Researcher: The target is a bacterial S23 ribosomal protein: MYGSFEDLEVWKQCRVLRQMIFILVKKFPTSEKFTLTDQILRSSRSPCANIAEGHGRFHYQQNSNFCRIARGSLTETLNHLSDALDCEYIANEEFLIHKDHILHCIKILNGYILYLKKKKDSDD

The starting nanobody is: EVQLVESGGGLVQPGRSLTLSCAASGFIISGYLMGWYRQAPGKQRELVAAILNDWTRYADSVKGRFTISRDNAKNSIYLQMNSLRPEDTALYYCAAADEERDKEYWGQGTQVTVSS

Predicted starting complex, target first:
Amino acid sequence: MYGSFEDLEVWKQCRVLRQMIFILVKKFPTSEKFTLTDQILRSSRSPCANIAEGHGRFHYQQNSNFCRIARGSLTETLNHLSDALDCEYIANEEFLIHKDHILHCIKILNGYILYLKKKKDSDD
Amino acid sequence: EVQLVESGGGLVQPGRSLTLSCAASGFIISGYLMGWYRQAPGKQRELVAAILNDWTRYADSVKGRFTISRDNAKNSIYLQMNSLRPEDTALYYCAAADEERDKEYWGQGTQVTVSS
């Protein structure tokens, strides 16, 4: 794969999620600054970072390994959103719109992982 | 100084339409996540619609009725609100994410009231 990771649809959609979470956490109480707020900021930023790093490896299996780490961070972000809902920091409709986007990111990421697996197999 | 200024709110009957506008100054909206949020009395502020370049997302309660759009030349975003219902009554805010400065920007809001 040539070109910048910035051209990858999966990276673009994960960037949208990152920015949605950035706005969302501003309504969390300051008591969460070093707990839930820190956790969800880290987990929501991890997918873009891992997709970019995997893209830079120039090896399909290594790229796929980073994409699987990104997928784990997407599910971790969903767990943190559930925690925020349980604490009543966010309303149910707001939870669902963020959850829906996370699931969309996972769908695109799964397609990208499959693409990388096919490319690795064809090089063998 | 970054400013977001909402306009277009008002009192309307159920089933009618309104268009909200949010004009930005002090930064260029292109490439930033922008959104419309609303807060009804006694409730938490909630996301209604978001836009980043060509990507859009809507709350389930407004899908098919509301459309968010962007005009980069006017440095503005819009919310077309059709088939308005009493539960859409709220103060509507425009917001932007600026991760580079670790800031979010909010307008002062425009009131939408849907009642008979």

How does it sit, numbering each chain sequentially rather than by an antibody scheme?

Modeller: All structures and outcomes here are a model's predictions, plausible but untested by experiment. The nanobody lies across a mostly helical surface. Its CDR1 backbone hydrogen-bonds to target Arg15 and Gln19, CDR2 covers target Val16, Met20 and Ile97, and CDR3 meets target Arg18, Phe22, Ile23 and Lys26. The framework also contributes, reaching target Ile23, Lys27, Glu93 and Glu94.

Researcher: In CDR2, Arg57 lies against target Ile97 and hydrogen-bonds to His101. What does R57V do?

Modeller: Computed binding goes up, and this mutant becomes the baseline. Valine keeps target Ile97 and adds Met20, so a compact hydrophobic group probably suits this patch. Elsewhere, binder Gln44 gains a hydrogen bond to target Lys27, and binder Glu99 meets target Gln19.

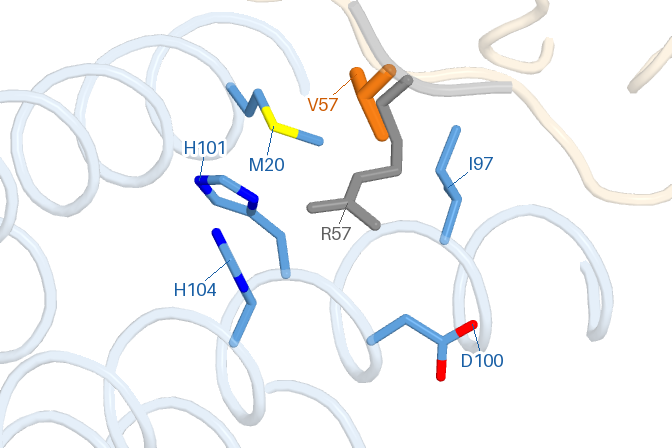
R57V beside target Met20, Ile97 and His101, with the old side chain gray, the new one orange and target residues blue. These views use one predicted model apiece and draw its polar contacts as dashes; only those that persist from model to model count as bonds in the text.

Researcher: Tyr32 in CDR1 only grazes target Gln19. What about Y32A?

Modeller: The edit is predicted to be neutral, so tyrosine stays. Alanine is just as marginal there, suggesting the ring adds little to the interface.

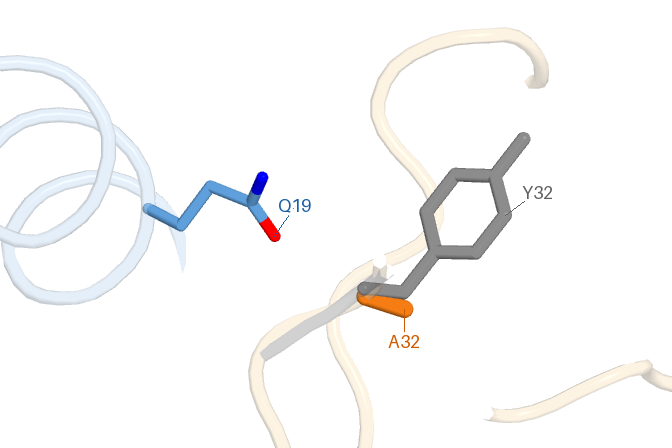
Y32A near target Gln19.

Researcher: Glu104 in CDR3 rests against target Lys26 and forms a salt bridge with it. How does E104A fare?

Modeller: It scores above the baseline and is carried forward. Alanine still contacts Lys26, without the charge pair. That bridge may not repay the cost of confining a larger side chain and stripping away its water.

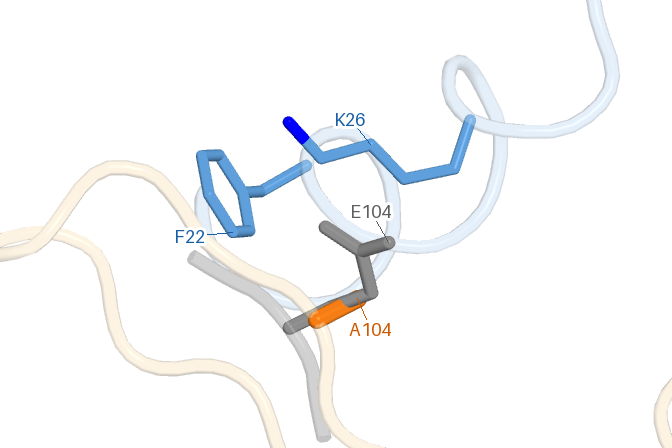
E104A beside target Phe22 and Lys26.

Researcher: And A104D, replacing that alanine against target Lys26?

Modeller: Predicted affinity decreases, so alanine remains. Aspartate restores the salt bridge, while binder Leu52 loses contact with target Arg15. Both acids trail alanine, suggesting that small size matters more here than charge pairing.

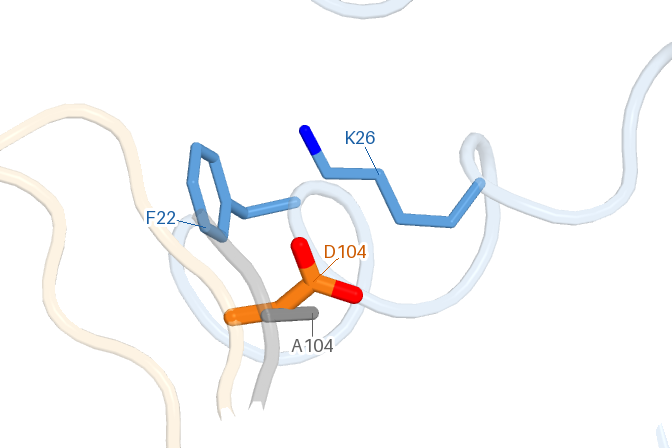
A104D beside target Phe22 and Lys26.

Researcher: Gly31 in CDR1 hydrogen-bonds to target Arg15 through its backbone. What follows from G31D?

Modeller: Computed binding holds about level, and glycine stays. Aspartate makes the same backbone bond, and its charge apparently finds no partner.

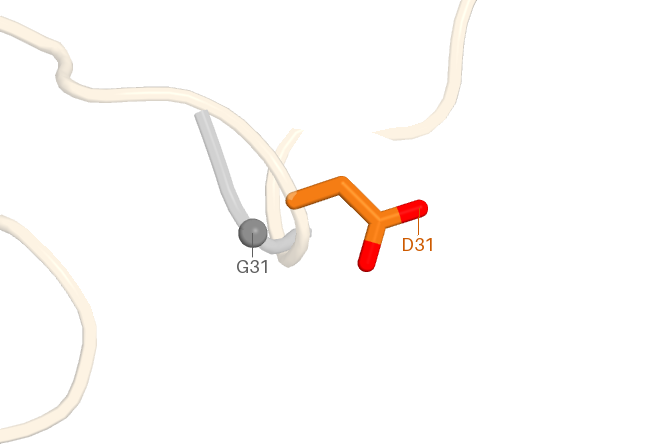
G31D, with no target residue near enough to draw.

Researcher: Glu99 in CDR3 lies along target Arg18 and Phe22, with a salt bridge to Arg18 and a hydrogen bond to Gln19. What happens with E99R?

Modeller: This mutant is a far poorer predicted binder and is dropped. It cannot be placed reliably on the target. A likely cause is that a positive charge now faces Arg18, turning attraction into repulsion.

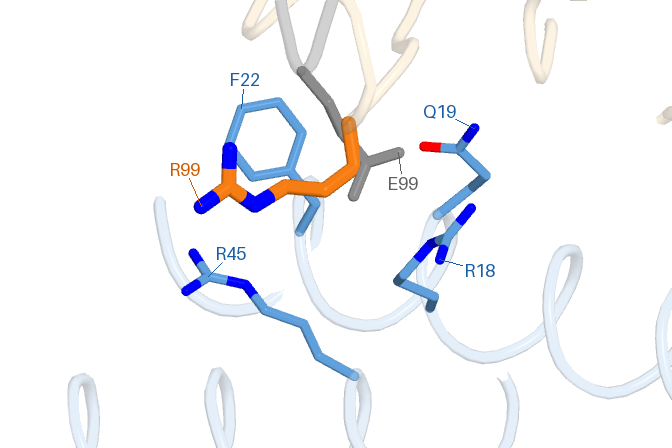
E99R with target Arg18, Gln19, Phe22 and Arg45.

Researcher: Asp102 in CDR3 forms a salt bridge with target Lys26. How does D102Q compare?

Modeller: It scores about even with the baseline, which stands. Glutamine only brushes target Phe22, Lys26 and Arg45, and binder Leu52 loses target Arg15. This salt bridge appears dispensable.

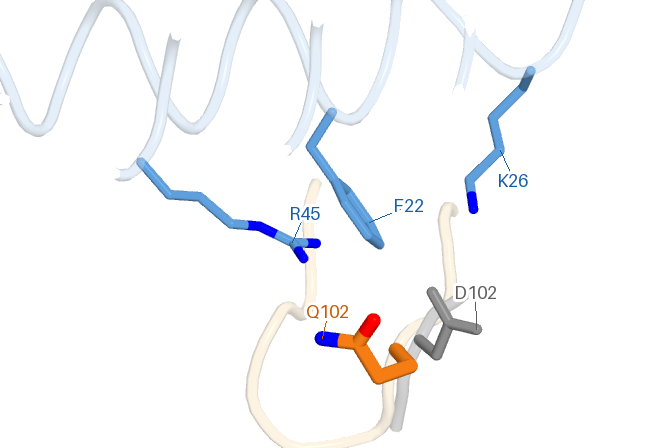
D102Q with target Phe22, Lys26 and Arg45.

Researcher: Ala96 in CDR3 hardly reaches target Ile23. What about A96V?

Modeller: Predicted affinity is essentially unchanged, so alanine stays. Valine makes the same faint contact, and binder Leu52 again loses target Arg15. The added carbons seem to find no useful surface.

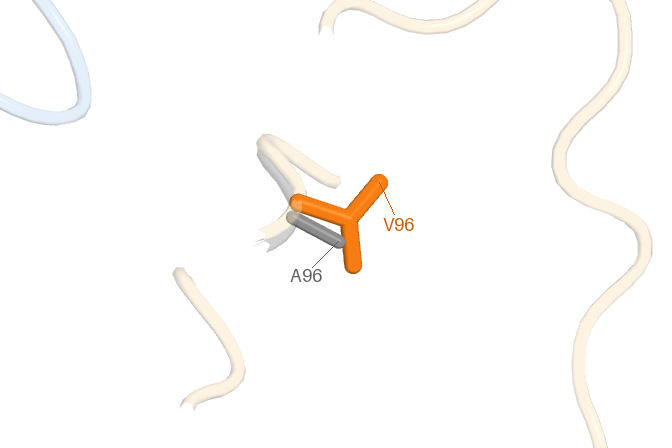
A96V, with no target residue within drawing range.

Researcher: Binder Ala104 sits against target Lys26. What does A104M do?

Modeller: Computed binding goes down sharply, and the edit is discarded. Methionine reaches target Phe22, Ile23 and Lys26, and binder Glu99 gains a salt bridge to target Arg45. However, binder Leu47 loses its backbone hydrogen bond to target Glu94, and CDR2 contacts rearrange. The extra bulk may shift the whole nanobody, outweighing the local gains.

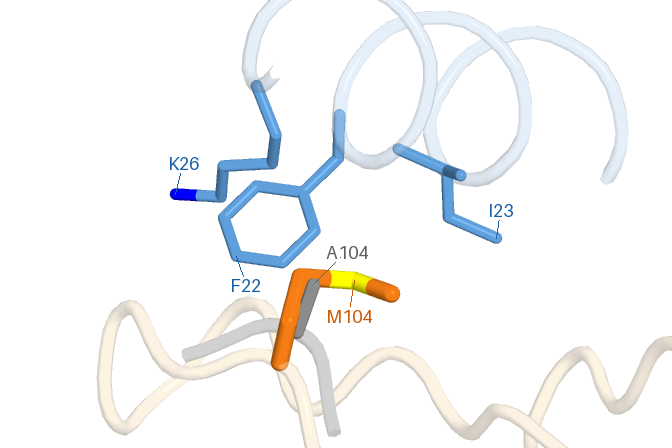
A104M beside target Phe22, Ile23 and Lys26.

Researcher: Ala97 in CDR3 contacts target Phe22 and Ile23. How does A97L fare?

Modeller: It is predicted to be strongly deleterious, so alanine is kept. No trustworthy binding arrangement emerges. Leucine matches the hydrophobic chemistry but probably needs more room than this spot offers.

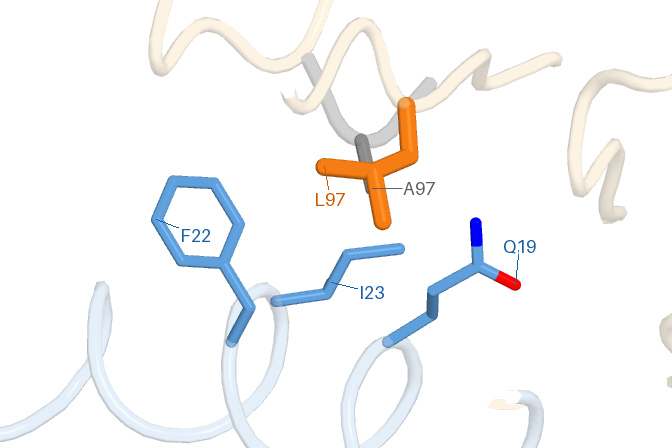
A97L with target Gln19, Phe22 and Ile23.

Researcher: What about E99T, at the binder glutamate that engages target Arg18, Gln19 and Phe22?

Modeller: It scores far below the baseline and is set aside. Threonine touches Gln19 and Phe22 but no longer Arg18, and several CDR2 contacts change. It seems to lack both the reach and the charge to hold the arginine.

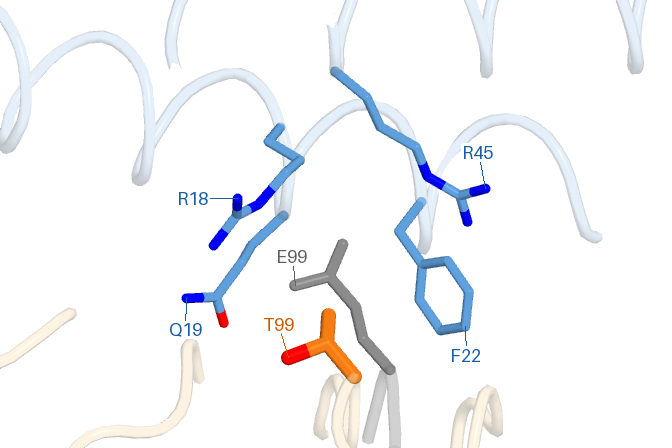
E99T with target Arg18, Gln19 and Phe22.

Researcher: And E99Q, at that same salt bridge to target Arg18?

Modeller: Predicted affinity decreases, so glutamate stays. Glutamine lies along target Arg18 and Phe22 and hydrogen-bonds to the arginine, while binder Val57 loses target Met20. The drop is smaller than with threonine or arginine, suggesting that glutamate's shape helps and its negative charge adds more.

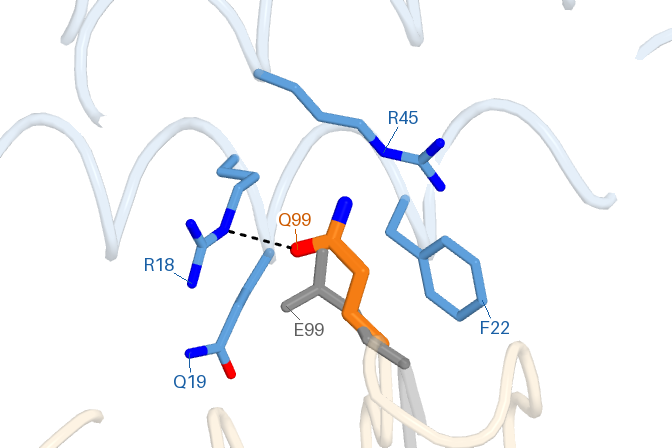
E99Q with target Arg18, Gln19 and Phe22.

Researcher: Lys103 in CDR3 has only glancing contact with target Phe22. What does K103W do?

Modeller: Computed binding goes down steeply, and lysine remains. The mutant's placement is uncertain, so contacts cannot explain the loss. The large ring might crowd the interface or reshape the loop.

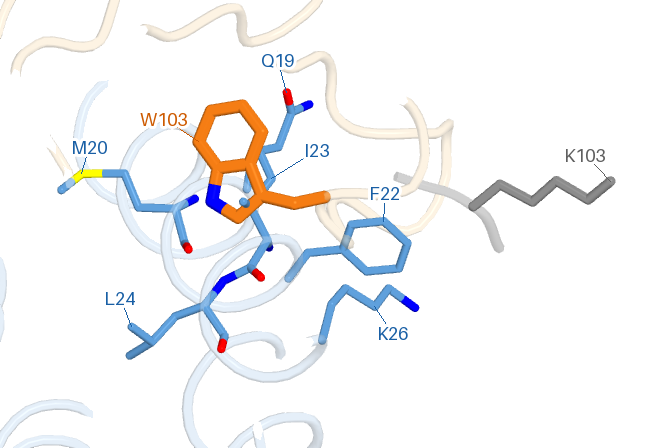
K103W laid onto the baseline's pose, with target Gln19, Met20, Phe22, Ile23, Leu24 and Lys26.

Researcher: Tyr58 in CDR2 skims target Ile97. How about Y58F?

Modeller: It is neither a better nor a poorer predicted binder, so tyrosine stays. Phenylalanine skims the same residue, and the hydroxyl appears unimportant.

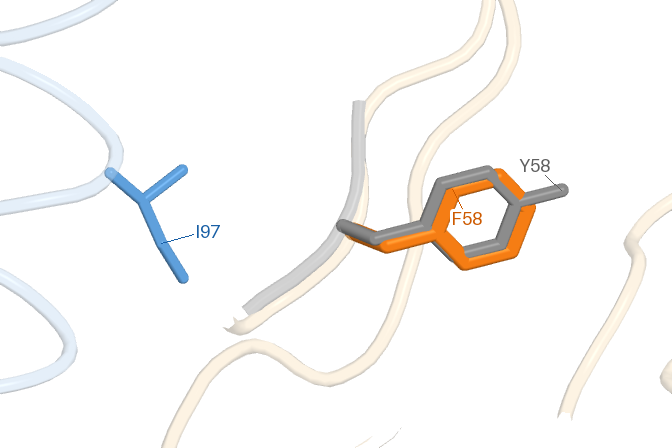
Y58F near target Ile97.

Researcher: Trp55 in CDR2 hydrogen-bonds to target Gln13 and spreads over Gln13, Val16, His101 and His104. What happens with W55I?

Modeller: Predicted affinity increases greatly, making this the new baseline. Isoleucine gives up the hydrogen bond and both histidines, settling against target Lys12, Gln13 and Val16. Binder Glu46 also gains contact with target Glu94. A branched aliphatic group probably fits this helix more closely than a broad ring does.

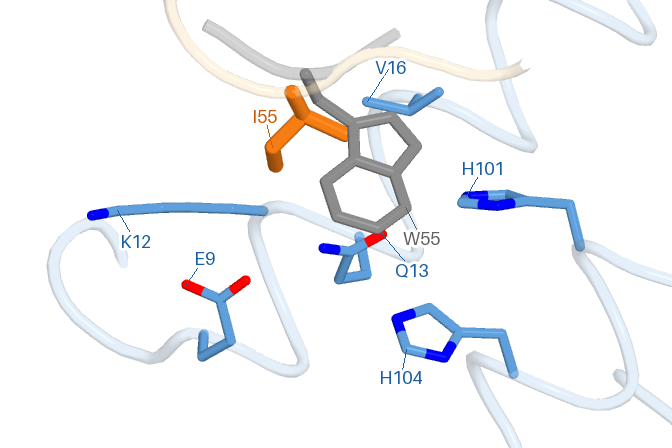
W55I with target Lys12, Gln13, Val16, His101 and His104.

Researcher: Binder Gly31 still has its backbone bond to target Arg15. What about G31E?

Modeller: The edit is predicted to be neutral and is not kept. Glutamate loses the bond and only grazes Arg15, so that bond may contribute little.

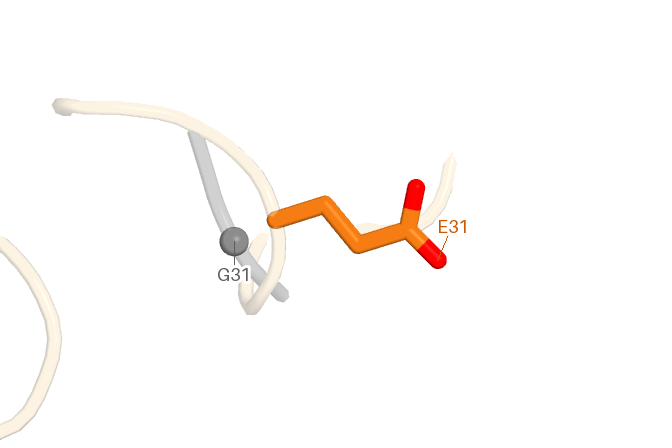
G31E, with no target residue close enough to show.

Researcher: Binder Ile55 rests on target Lys12, Gln13 and Val16. How does I55N compare?

Modeller: It scores below the baseline, so isoleucine stays. Asparagine hydrogen-bonds to Gln13 and keeps Val16 but loses Lys12. The polar bond apparently cannot replace the nonpolar packing.

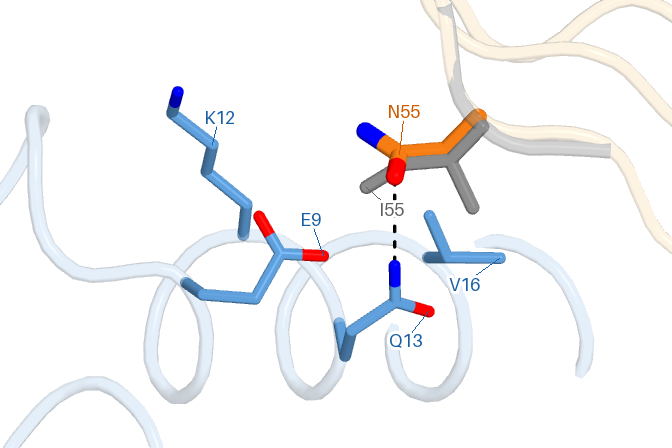
I55N with target Glu9, Lys12, Gln13 and Val16.

Researcher: And I55F, where isoleucine meets that same stretch of target helix?

Modeller: This mutant is a poorer predicted binder, and isoleucine is retained. Phenylalanine touches target Lys12, Gln13 and Val16 and adds Glu9, so the contacts alone do not explain the drop. Both aromatics trail isoleucine, which points to shape as well as hydrophobicity.

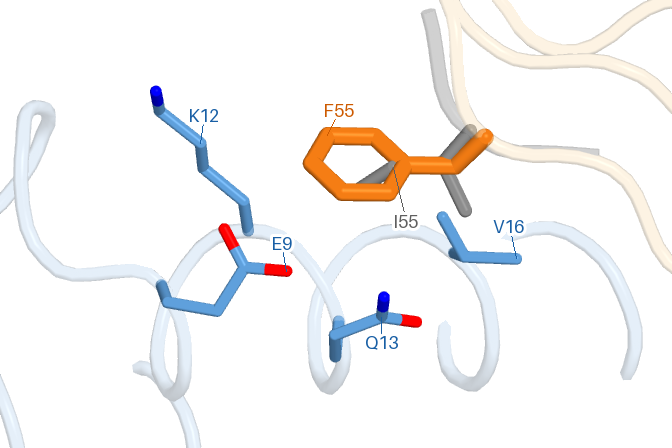
I55F with target Glu9, Lys12, Gln13 and Val16.

Researcher: Which design comes out best overall?

Modeller: R57V/E104A/W55I, a far better predicted binder than the start: EVQLVESGGGLVQPGRSLTLSCAASGFIISGYLMGWYRQAPGKQRELVAAILNDITVYADSVKGRFTISRDNAKNSIYLQMNSLRPEDTALYYCAAADEERDKAYWGQGTQVTVSS

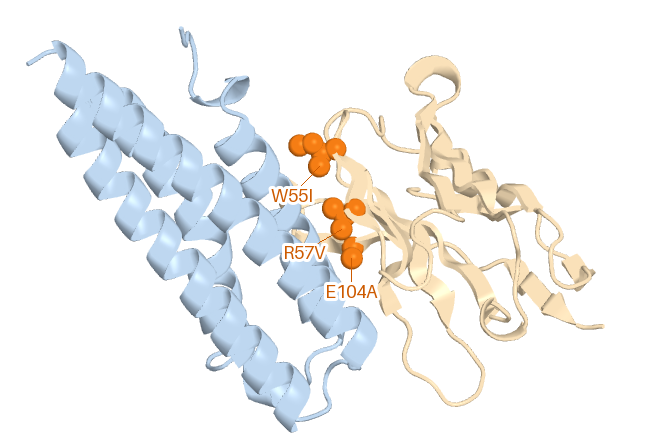
The whole final complex, with the target pale blue, the binder pale orange and the side chains of R57V/E104A/W55I as orange spheres.

Researcher: What does this target want from a binder?

Modeller: The predictions favor branched hydrophobic residues in CDR2: Ile55 against target Lys12, Gln13 and Val16, and Val57 against target Met20, Ile97 and His101. In CDR3 they favor Glu99, with the length and charge to pair with target Arg18, and small alanines at 97 and 104, facing target Phe22, Ile23 and Lys26. Framework contacts, including Tyr37 and Trp106 on target Ile23, persist, though no edit tests them. Binder positions 31, 32, 58, 96 and 102 tolerate the substitutions tried without benefit.

The predictions argue against bulky replacements at binder 97, 103 and 104, losing the acid at 99, and aromatics or asparagine at 55. They also caution against adding salt bridges for their own sake: the one to target Arg18 appears valuable, while those to target Lys26 bring no clear gain.